Interviewer: The target is the purine-binding chemotaxis protein CheW from Ohtaekwangia.

Target sequence: MSTRAQEENNQTSGYASTFQIVVFRLGDEEYGISIDQIKEVVITPTITRVPQKPAFIKGVANIRGNIIAILDLEQKFGLQKTEETMPSNNNFTLVIDSNEYKMGVLVKEVPNTLTISSSAVEDFIFTGDGNVEQSYIKGIVKLDKRLIIMIDIFKVLSQQEEQQIFKKQTISI

Starting minibinder: MTIEEKLAKLYDMLVYYEKNDIKISQEDQDEINSLHKEAQKQIETEEQREKVGELLHMFIQLVFKQNQ

Backbone model:
């Protein structure tokens, strides 16, 4: 009866499986995204500012031949601290490729990776305050003395914001 | 440790795991994370900055490949 293939099933179907996340700091909080959503991490190249984009768009950069919008998620989420004392010449960009657009997420400190259990993710953060309608928050991971806010980076932009950033911007008014 | 010693250790660890096709232990993953964070704080030259970036990219690609 017992087939050895059934033990293998524990590793393929997300039985209390582990997965890896990339952790970075926005403001004073730690955020995590699944490593599967990150195409690569690079040192942020020179950013060219572009006019008439949302304030959280730092500009565009050439990454491996692709012109990619660079997002400042601290500004988008309203999580800025007053003054960062650390010079930010060492910034890194998480390159995200969602099949519909490519973007870079600016992180000021080197991101790190963690291996976590899927069972460590608590799914109910939006019910804690009763009405967070931001669908990009996937839950919270508690590790010892750390809380990591898990997000689905593919959902961070609203449809309107995607249109403002990635659709061709017409000057016809 | 100097930044050069940290970079050398990072390189050696990453190459070991890549060449042997071995999954990175959580302990070594934690050490690699710590070394990158400390090395970032010690960057003084563009060459050092590029090396930190290259090793970080290598690390993320290795972890991504092992997550497949």
């Amino acid at each position: 009866m017992s087939t050895r293939a059934q033990e293998e099933n524990n590793q393929t179907s997300g039985y209390a499986s582990t997965f890896q996340i990339v952790v970075f700091r926005l403001g004073d909080e730690e955020y995590g995204i699944s490593i599967d959503q990150i195409k690569e991490v690079v040192i942020t190249p020179t950013i060219t500012r572009v006019p008439q984009k949302p304030a959280f768009i730092k500009g565009v950069a050439n990454i491996r031949g692709n012109i990619i919008a660079i997002l400042d998620l601290e500004q988008k989420f309203g999580l800025q601290k007053t003054e960062e004392t650390m010079p930010s010449n060492n910034n890194f960009t998480l390159v995200i490729d969602s099949n519909e657009y490519k973007m870079g997420v600016l992180v000021k400190e080197v991101p790190n990776t963690l291996t976590i259990s899927s069972s460590a993710v608590e799914d109910f953060i939006f019910t804690g305050d009763g009405n967070v309608e931001q669908s990009y928050i996937k839950g919270i991971v508690k590790l010892d003395k750390r809380l990591i806010i898990m997000i689905d980076i593919f959902k961070v932009l609203s449809q309107q914001e995607e249109q403002q950033i990635f659709k061709k911007q017409t000057i016809s008014i | 440790m100097t930044i050069e010693e940290k970079l050398a250790k990072l390189y050696d660890m990453l190459v070991y795991y890549e060449k042997n096709d071995i999954k990175i232990s959580q302990e070594d993953q934690d050490e690699i994370n710590s070394l990158h964070k400390e090395a970032q704080k010690q960057i003084e030259t563009e060459e050092q900055r590029e090396k930190v970036g290259e090793l970080l990219h290598m690390f993320i690609q290795l972890v991504f490949k092992q997550n497949q």

Designer: All structures and effects of sequence changes here are computed predictions, not measurements.

Interviewer: Binder R49, in helix 3, rests against target I43 and hydrogen-bonds to the backbone of target N89. Hypothetically, would R49→F make binding worse or better?

Designer: Far better, by prediction, and it becomes the current lead. F49 keeps target I43 and adds N90 and F92. Binder Q40 loses those two partners, while binder H57 gains a hydrogen bond to target E40. The ring probably suits this hydrophobic patch better than a charged side chain.

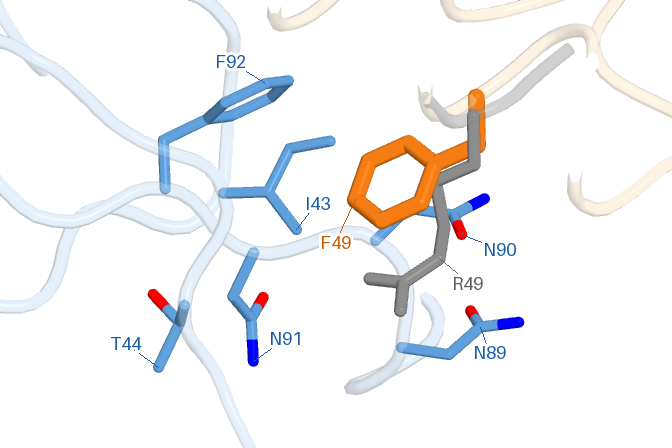
R49→F near target I43, N90 and F92, with the old side chain gray, the new one orange and target residues blue. These views use one predicted model apiece and draw its polar contacts as dashes; only those that persist from model to model count as bonds in the text.

Interviewer: Binder Q61, in helix 3, only grazes target K39 and E40. Is Q61→F worth synthesizing for tighter binding?

Designer: No, it is predicted to bind worse. F61 finds no stable contact, and binder N67 loses its hydrogen bond to the backbone of target Q20. A nonpolar ring may be poorly suited to these charged neighbors.

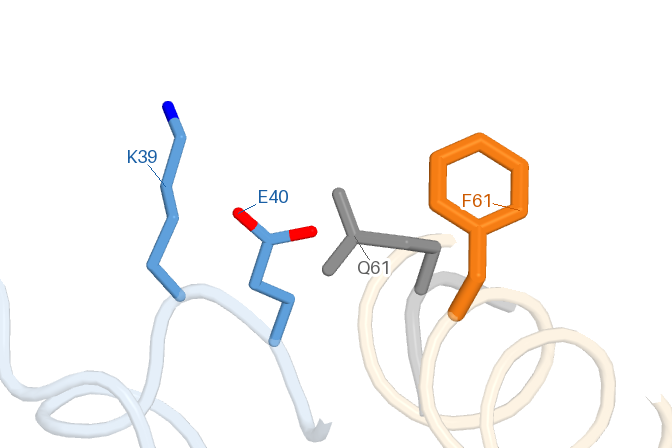
Q61→F beside target K39 and E40.

Interviewer: Binder H57, in helix 3, hydrogen-bonds to target E40 and R64. Is H57→E likely to reinforce the interaction?

Designer: No, it is expected to undermine it. E57 forms a salt bridge with target R64 but sits close to target E40. Repulsion between the negative charges plausibly outweighs the bridge.

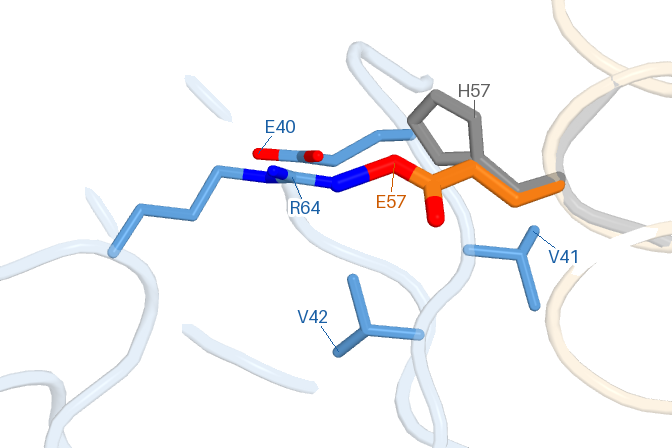
H57→E with target E40 and R64.

Interviewer: I'm thinking about V52→L in helix 3, where valine just brushes target F92 and V110. Worth it?

Designer: Probably, yes. A gain in binding is predicted, so L52 joins F49 in the current lead. Leucine touches the same residues just as lightly, so the contacts don't explain the gain.

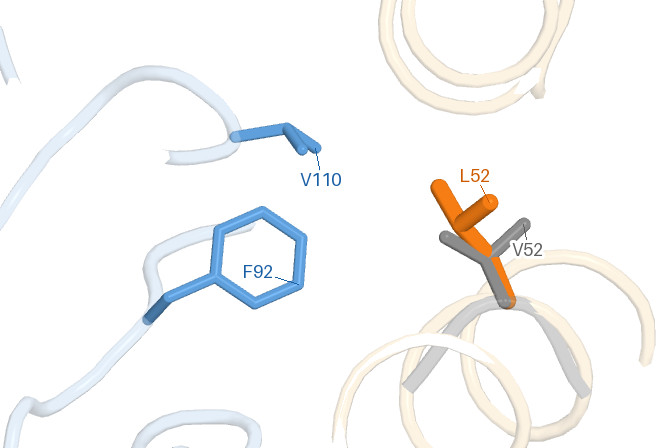
V52→L near target F92 and V110.

Interviewer: Binder K23 sits in a loop without lasting target contact. Would you label K23→S a gain, a loss or neutral for binding?

Designer: Neutral, as modelled, so it isn't kept. Serine finds no steady partner either, which may be why little changes, although binder Q29 loses hydrogen bonds to target T115 and the T113 backbone.

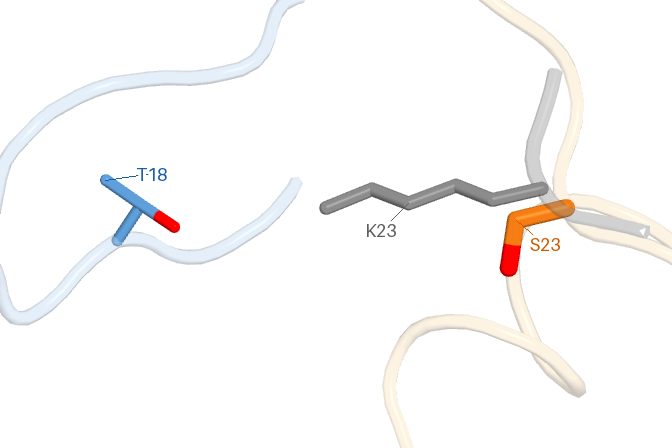
K23→S with target T18.

Interviewer: Binder F59, in helix 3, lies against target T113. Is F59→I better, worse or the same as the current lead?

Designer: Far worse, in the prediction. The binder can't be placed reliably, so there are no new contacts to interpret. Perhaps the shorter, branched isoleucine cannot replace the ring's broad surface.

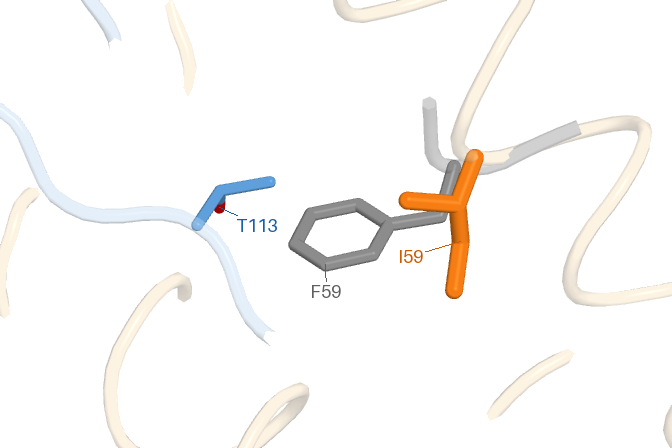
F59→I near target T113, with the variant laid onto the earlier design's pose.

Interviewer: Next door, binder I60 contacts target I35 and V41. Would I60→M make binding worse or better?

Designer: Worse, as computed. Methionine keeps target V41 but trades I35 for P111 and T113. Binder Q29 and Q61 also lose hydrogen bonds to the target backbone, so the longer side chain may disturb the surrounding fit.

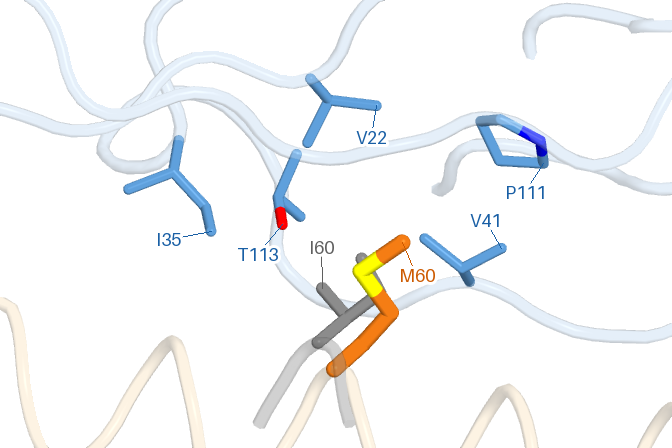
I60→M among target I35, V41, P111 and T113.

Interviewer: Binder Q66, late in helix 3, skims target Q20. Is Q66→R worth making for tighter binding?

Designer: No, weaker binding is expected. Arginine only grazes target Q20 and T115. Binder N33 gains a hydrogen bond to target T113, but binder Q29 loses those to target T115 and the T113 backbone, possibly a poor exchange.

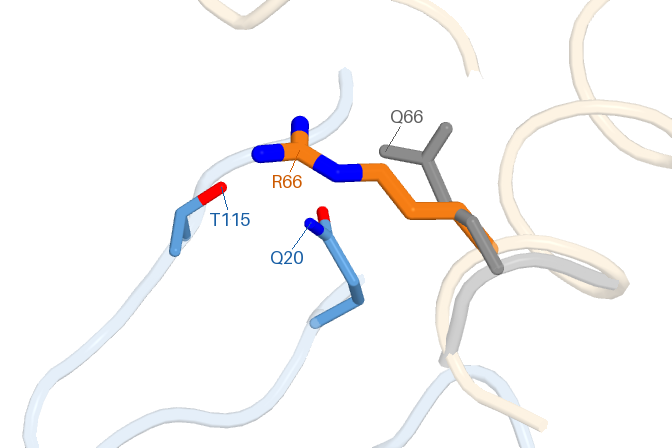
Q66→R beside target Q20 and T115.

Interviewer: Binder F49 nestles against target I43, N90 and F92. Would F49→L reinforce the interaction?

Designer: No, it is predicted to undermine it greatly. Leucine retains only target I43, and binder H57 loses its hydrogen bonds to target E40 and R64. Being hydrophobic seems insufficient: neither leucine nor arginine covers this patch as phenylalanine does.

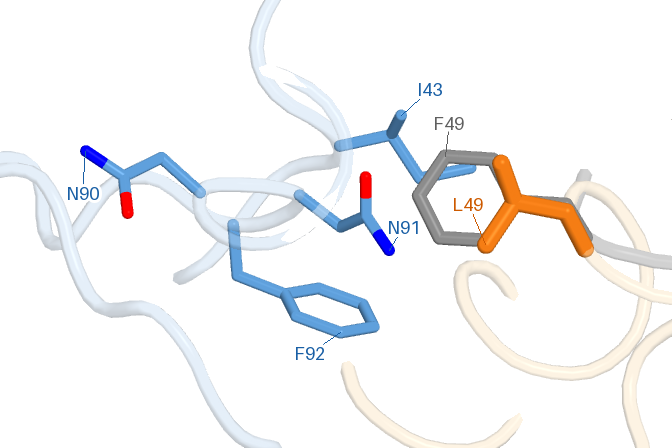
F49→L near target I43, N90 and F92.

Interviewer: I'm considering V63→H in helix 3, where valine touches target Q20, I35 and T113. Worth it?

Designer: Probably not; binding is predicted to fall sharply. No dependable binding arrangement emerges. Histidine may be too large or too polar for the space valine fills.

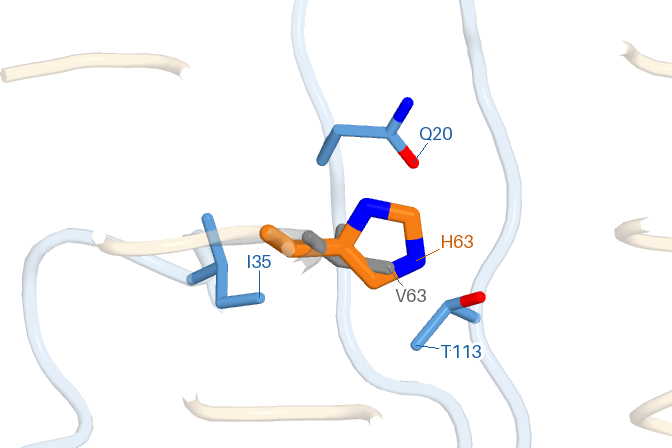
V63→H overlaid on the earlier design's pose, with target Q20, I35 and T113.

Interviewer: Take that same valine with the same contacts. Is V63→W a gain, a loss or neutral?

Designer: A large predicted loss, again with the binder's placement uncertain. Histidine and tryptophan differ in polarity but both carry bulky rings, which suggests that room is limited here.

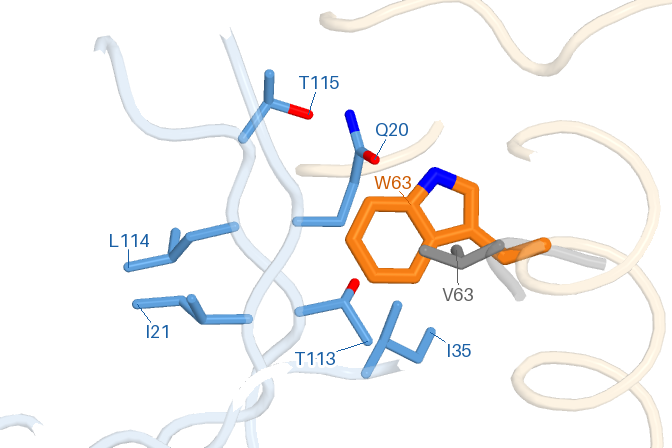
V63→W among target Q20, I35, T113 and T115.

Interviewer: Binder N67, at the end of helix 3, touches target Q20 and I35 and hydrogen-bonds to target D36 and the Q20 backbone. How does N67→Y compare with the current lead?

Designer: It is modelled as worse. Tyrosine leans on target F19 and Q20 without those hydrogen bonds, and binder V63 loses contact with target T113. The new packing apparently doesn't repay the lost polar contacts.

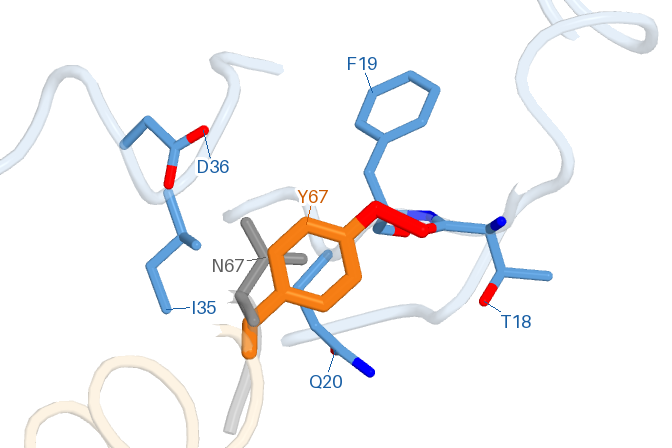
N67→Y with target F19, Q20, I35 and D36.

Interviewer: Binder Q29, in helix 2, hydrogen-bonds to target Q20, T113 and T115, including the T113 backbone. Hypothetically, would Q29→H weaken or improve binding?

Designer: It is predicted to weaken it greatly. Histidine still bonds to target T113 and rests against it, but drops Q20 and T115. Binder Q26 loses its bond to target T115, and binder V63 its contact with target T113. Glutamine's flexible amide probably links partners that a rigid ring cannot.

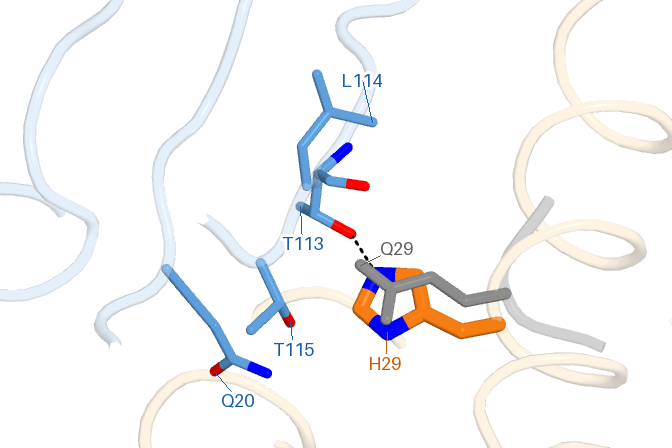
Q29→H beside target Q20, T113 and T115.

Interviewer: Binder L56, midway along helix 3, sits against target V41, F92, V110 and P111. Is L56→P worth synthesizing?

Designer: No, far worse binding is expected, and the modelled complex is unreliable. Proline lacks the backbone NH that a helix uses for hydrogen bonding, so it likely distorts helix 3 while also removing leucine's hydrophobic contacts.

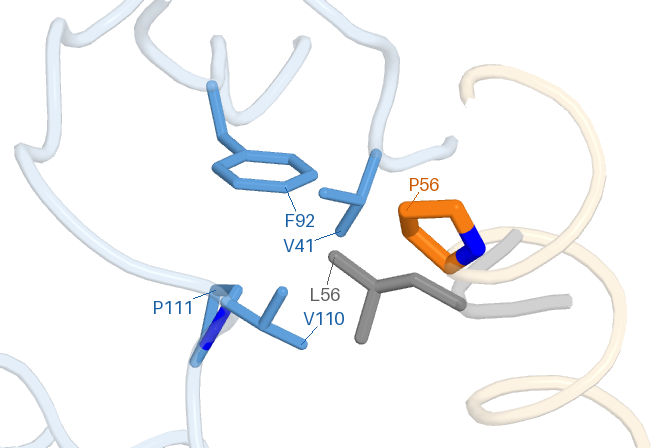
L56→P among target V41, F92, V110 and P111.

Interviewer: Back to binder H57, which lies against target E40 and bonds to it and R64. Is H57→Y likely to strengthen the interaction?

Designer: No, a steep drop is predicted, with no trustworthy placement on the target. Since glutamate also fares worse, this site may favor a compact hydrogen-bonding side chain without negative charge.

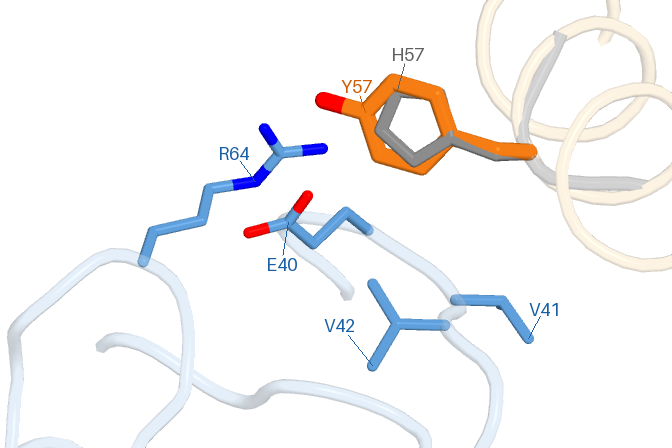
H57→Y superimposed on the earlier design's pose, near target E40 and R64.

Interviewer: In the current lead, binder Q61 hydrogen-bonds to the backbone of target K39. Is Q61→M worth it?

Designer: Probably not; binding is predicted to fall. Methionine touches target E40, but its side chain cannot donate that hydrogen bond. Together with the phenylalanine result, this suggests a preference for a polar residue.

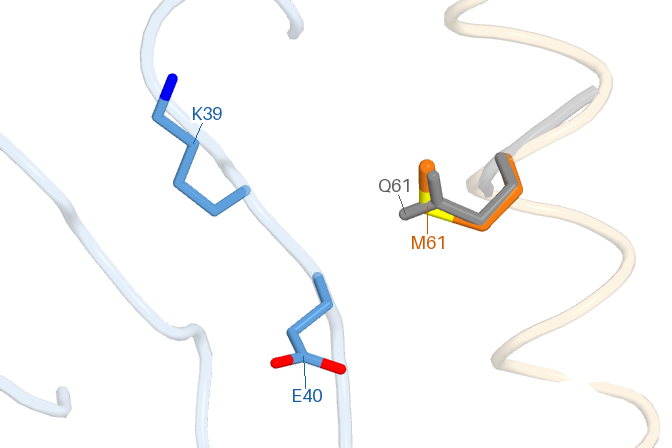
Q61→M beside target K39 and E40.

Interviewer: Binder F64, in helix 3, contacts target I35 and D36. Label F64→I as gain, loss or neutral.

Designer: A predicted gain, and the replacement joins the current lead. Isoleucine keeps target I35 and leaves D36, while binder Q29 loses its bond to target T115. Removing a bulky nonpolar ring from beside an acidic residue may help, though the contacts don't settle it.

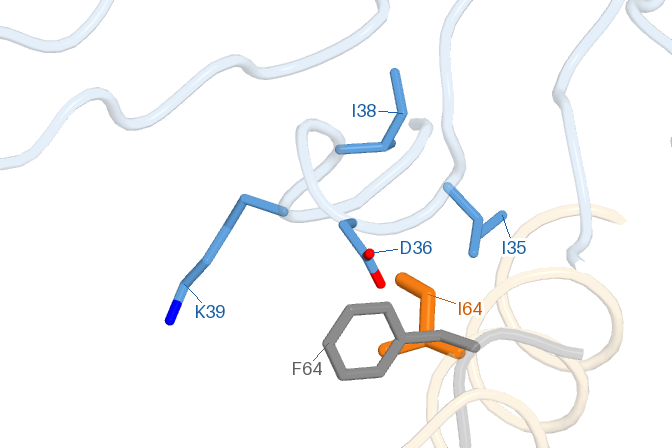
F64→I near target I35 and D36.

Interviewer: Which variant is best overall?

Designer: The one carrying R49→F, V52→L and F64→I. It is predicted to bind far better than the start, with a confidently modelled interface.

Its sequence: MTIEEKLAKLYDMLVYYEKNDIKISQEDQDEINSLHKEAQKQIETEEQFEKLGELLHMFIQLVIKQNQ

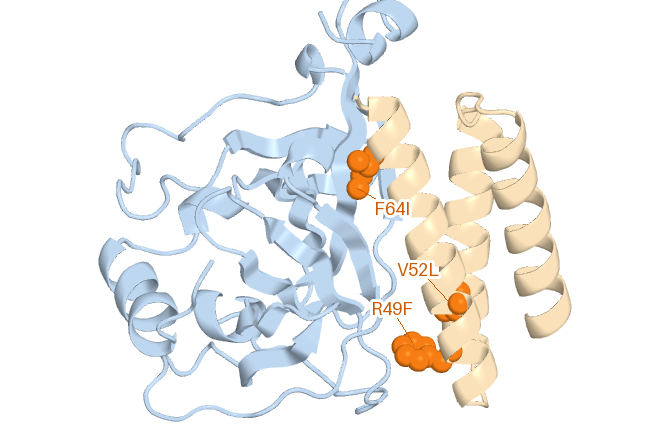
The final complex, with the target pale blue, the binder pale orange and side chains differing from the start as orange spheres.

Interviewer: What does this target want from a binder?

Designer: The predictions favor a closely fitted hydrophobic face on helix 3. That means binder F49 spanning target I43, N90 and F92; binder L56 against target V41, F92, V110 and P111; and binder F59 over target T113. They favor the branched, nonaromatic binder residues I60, V63 and I64 along target V41 and I35, and leucine over valine at binder position 52.

Around that face, they favor hydrogen-bonding side chains: binder Q29 to target Q20 and T113, binder H57 to target E40, binder Q61 to the target K39 backbone, and binder N67 to target Q20 and D36.

On the binder, they disfavor proline at 56, bulky rings at 63, losing the rings at 49 and 59, negative charge or tyrosine at 57, and trading those hydrogen bonds for more packing.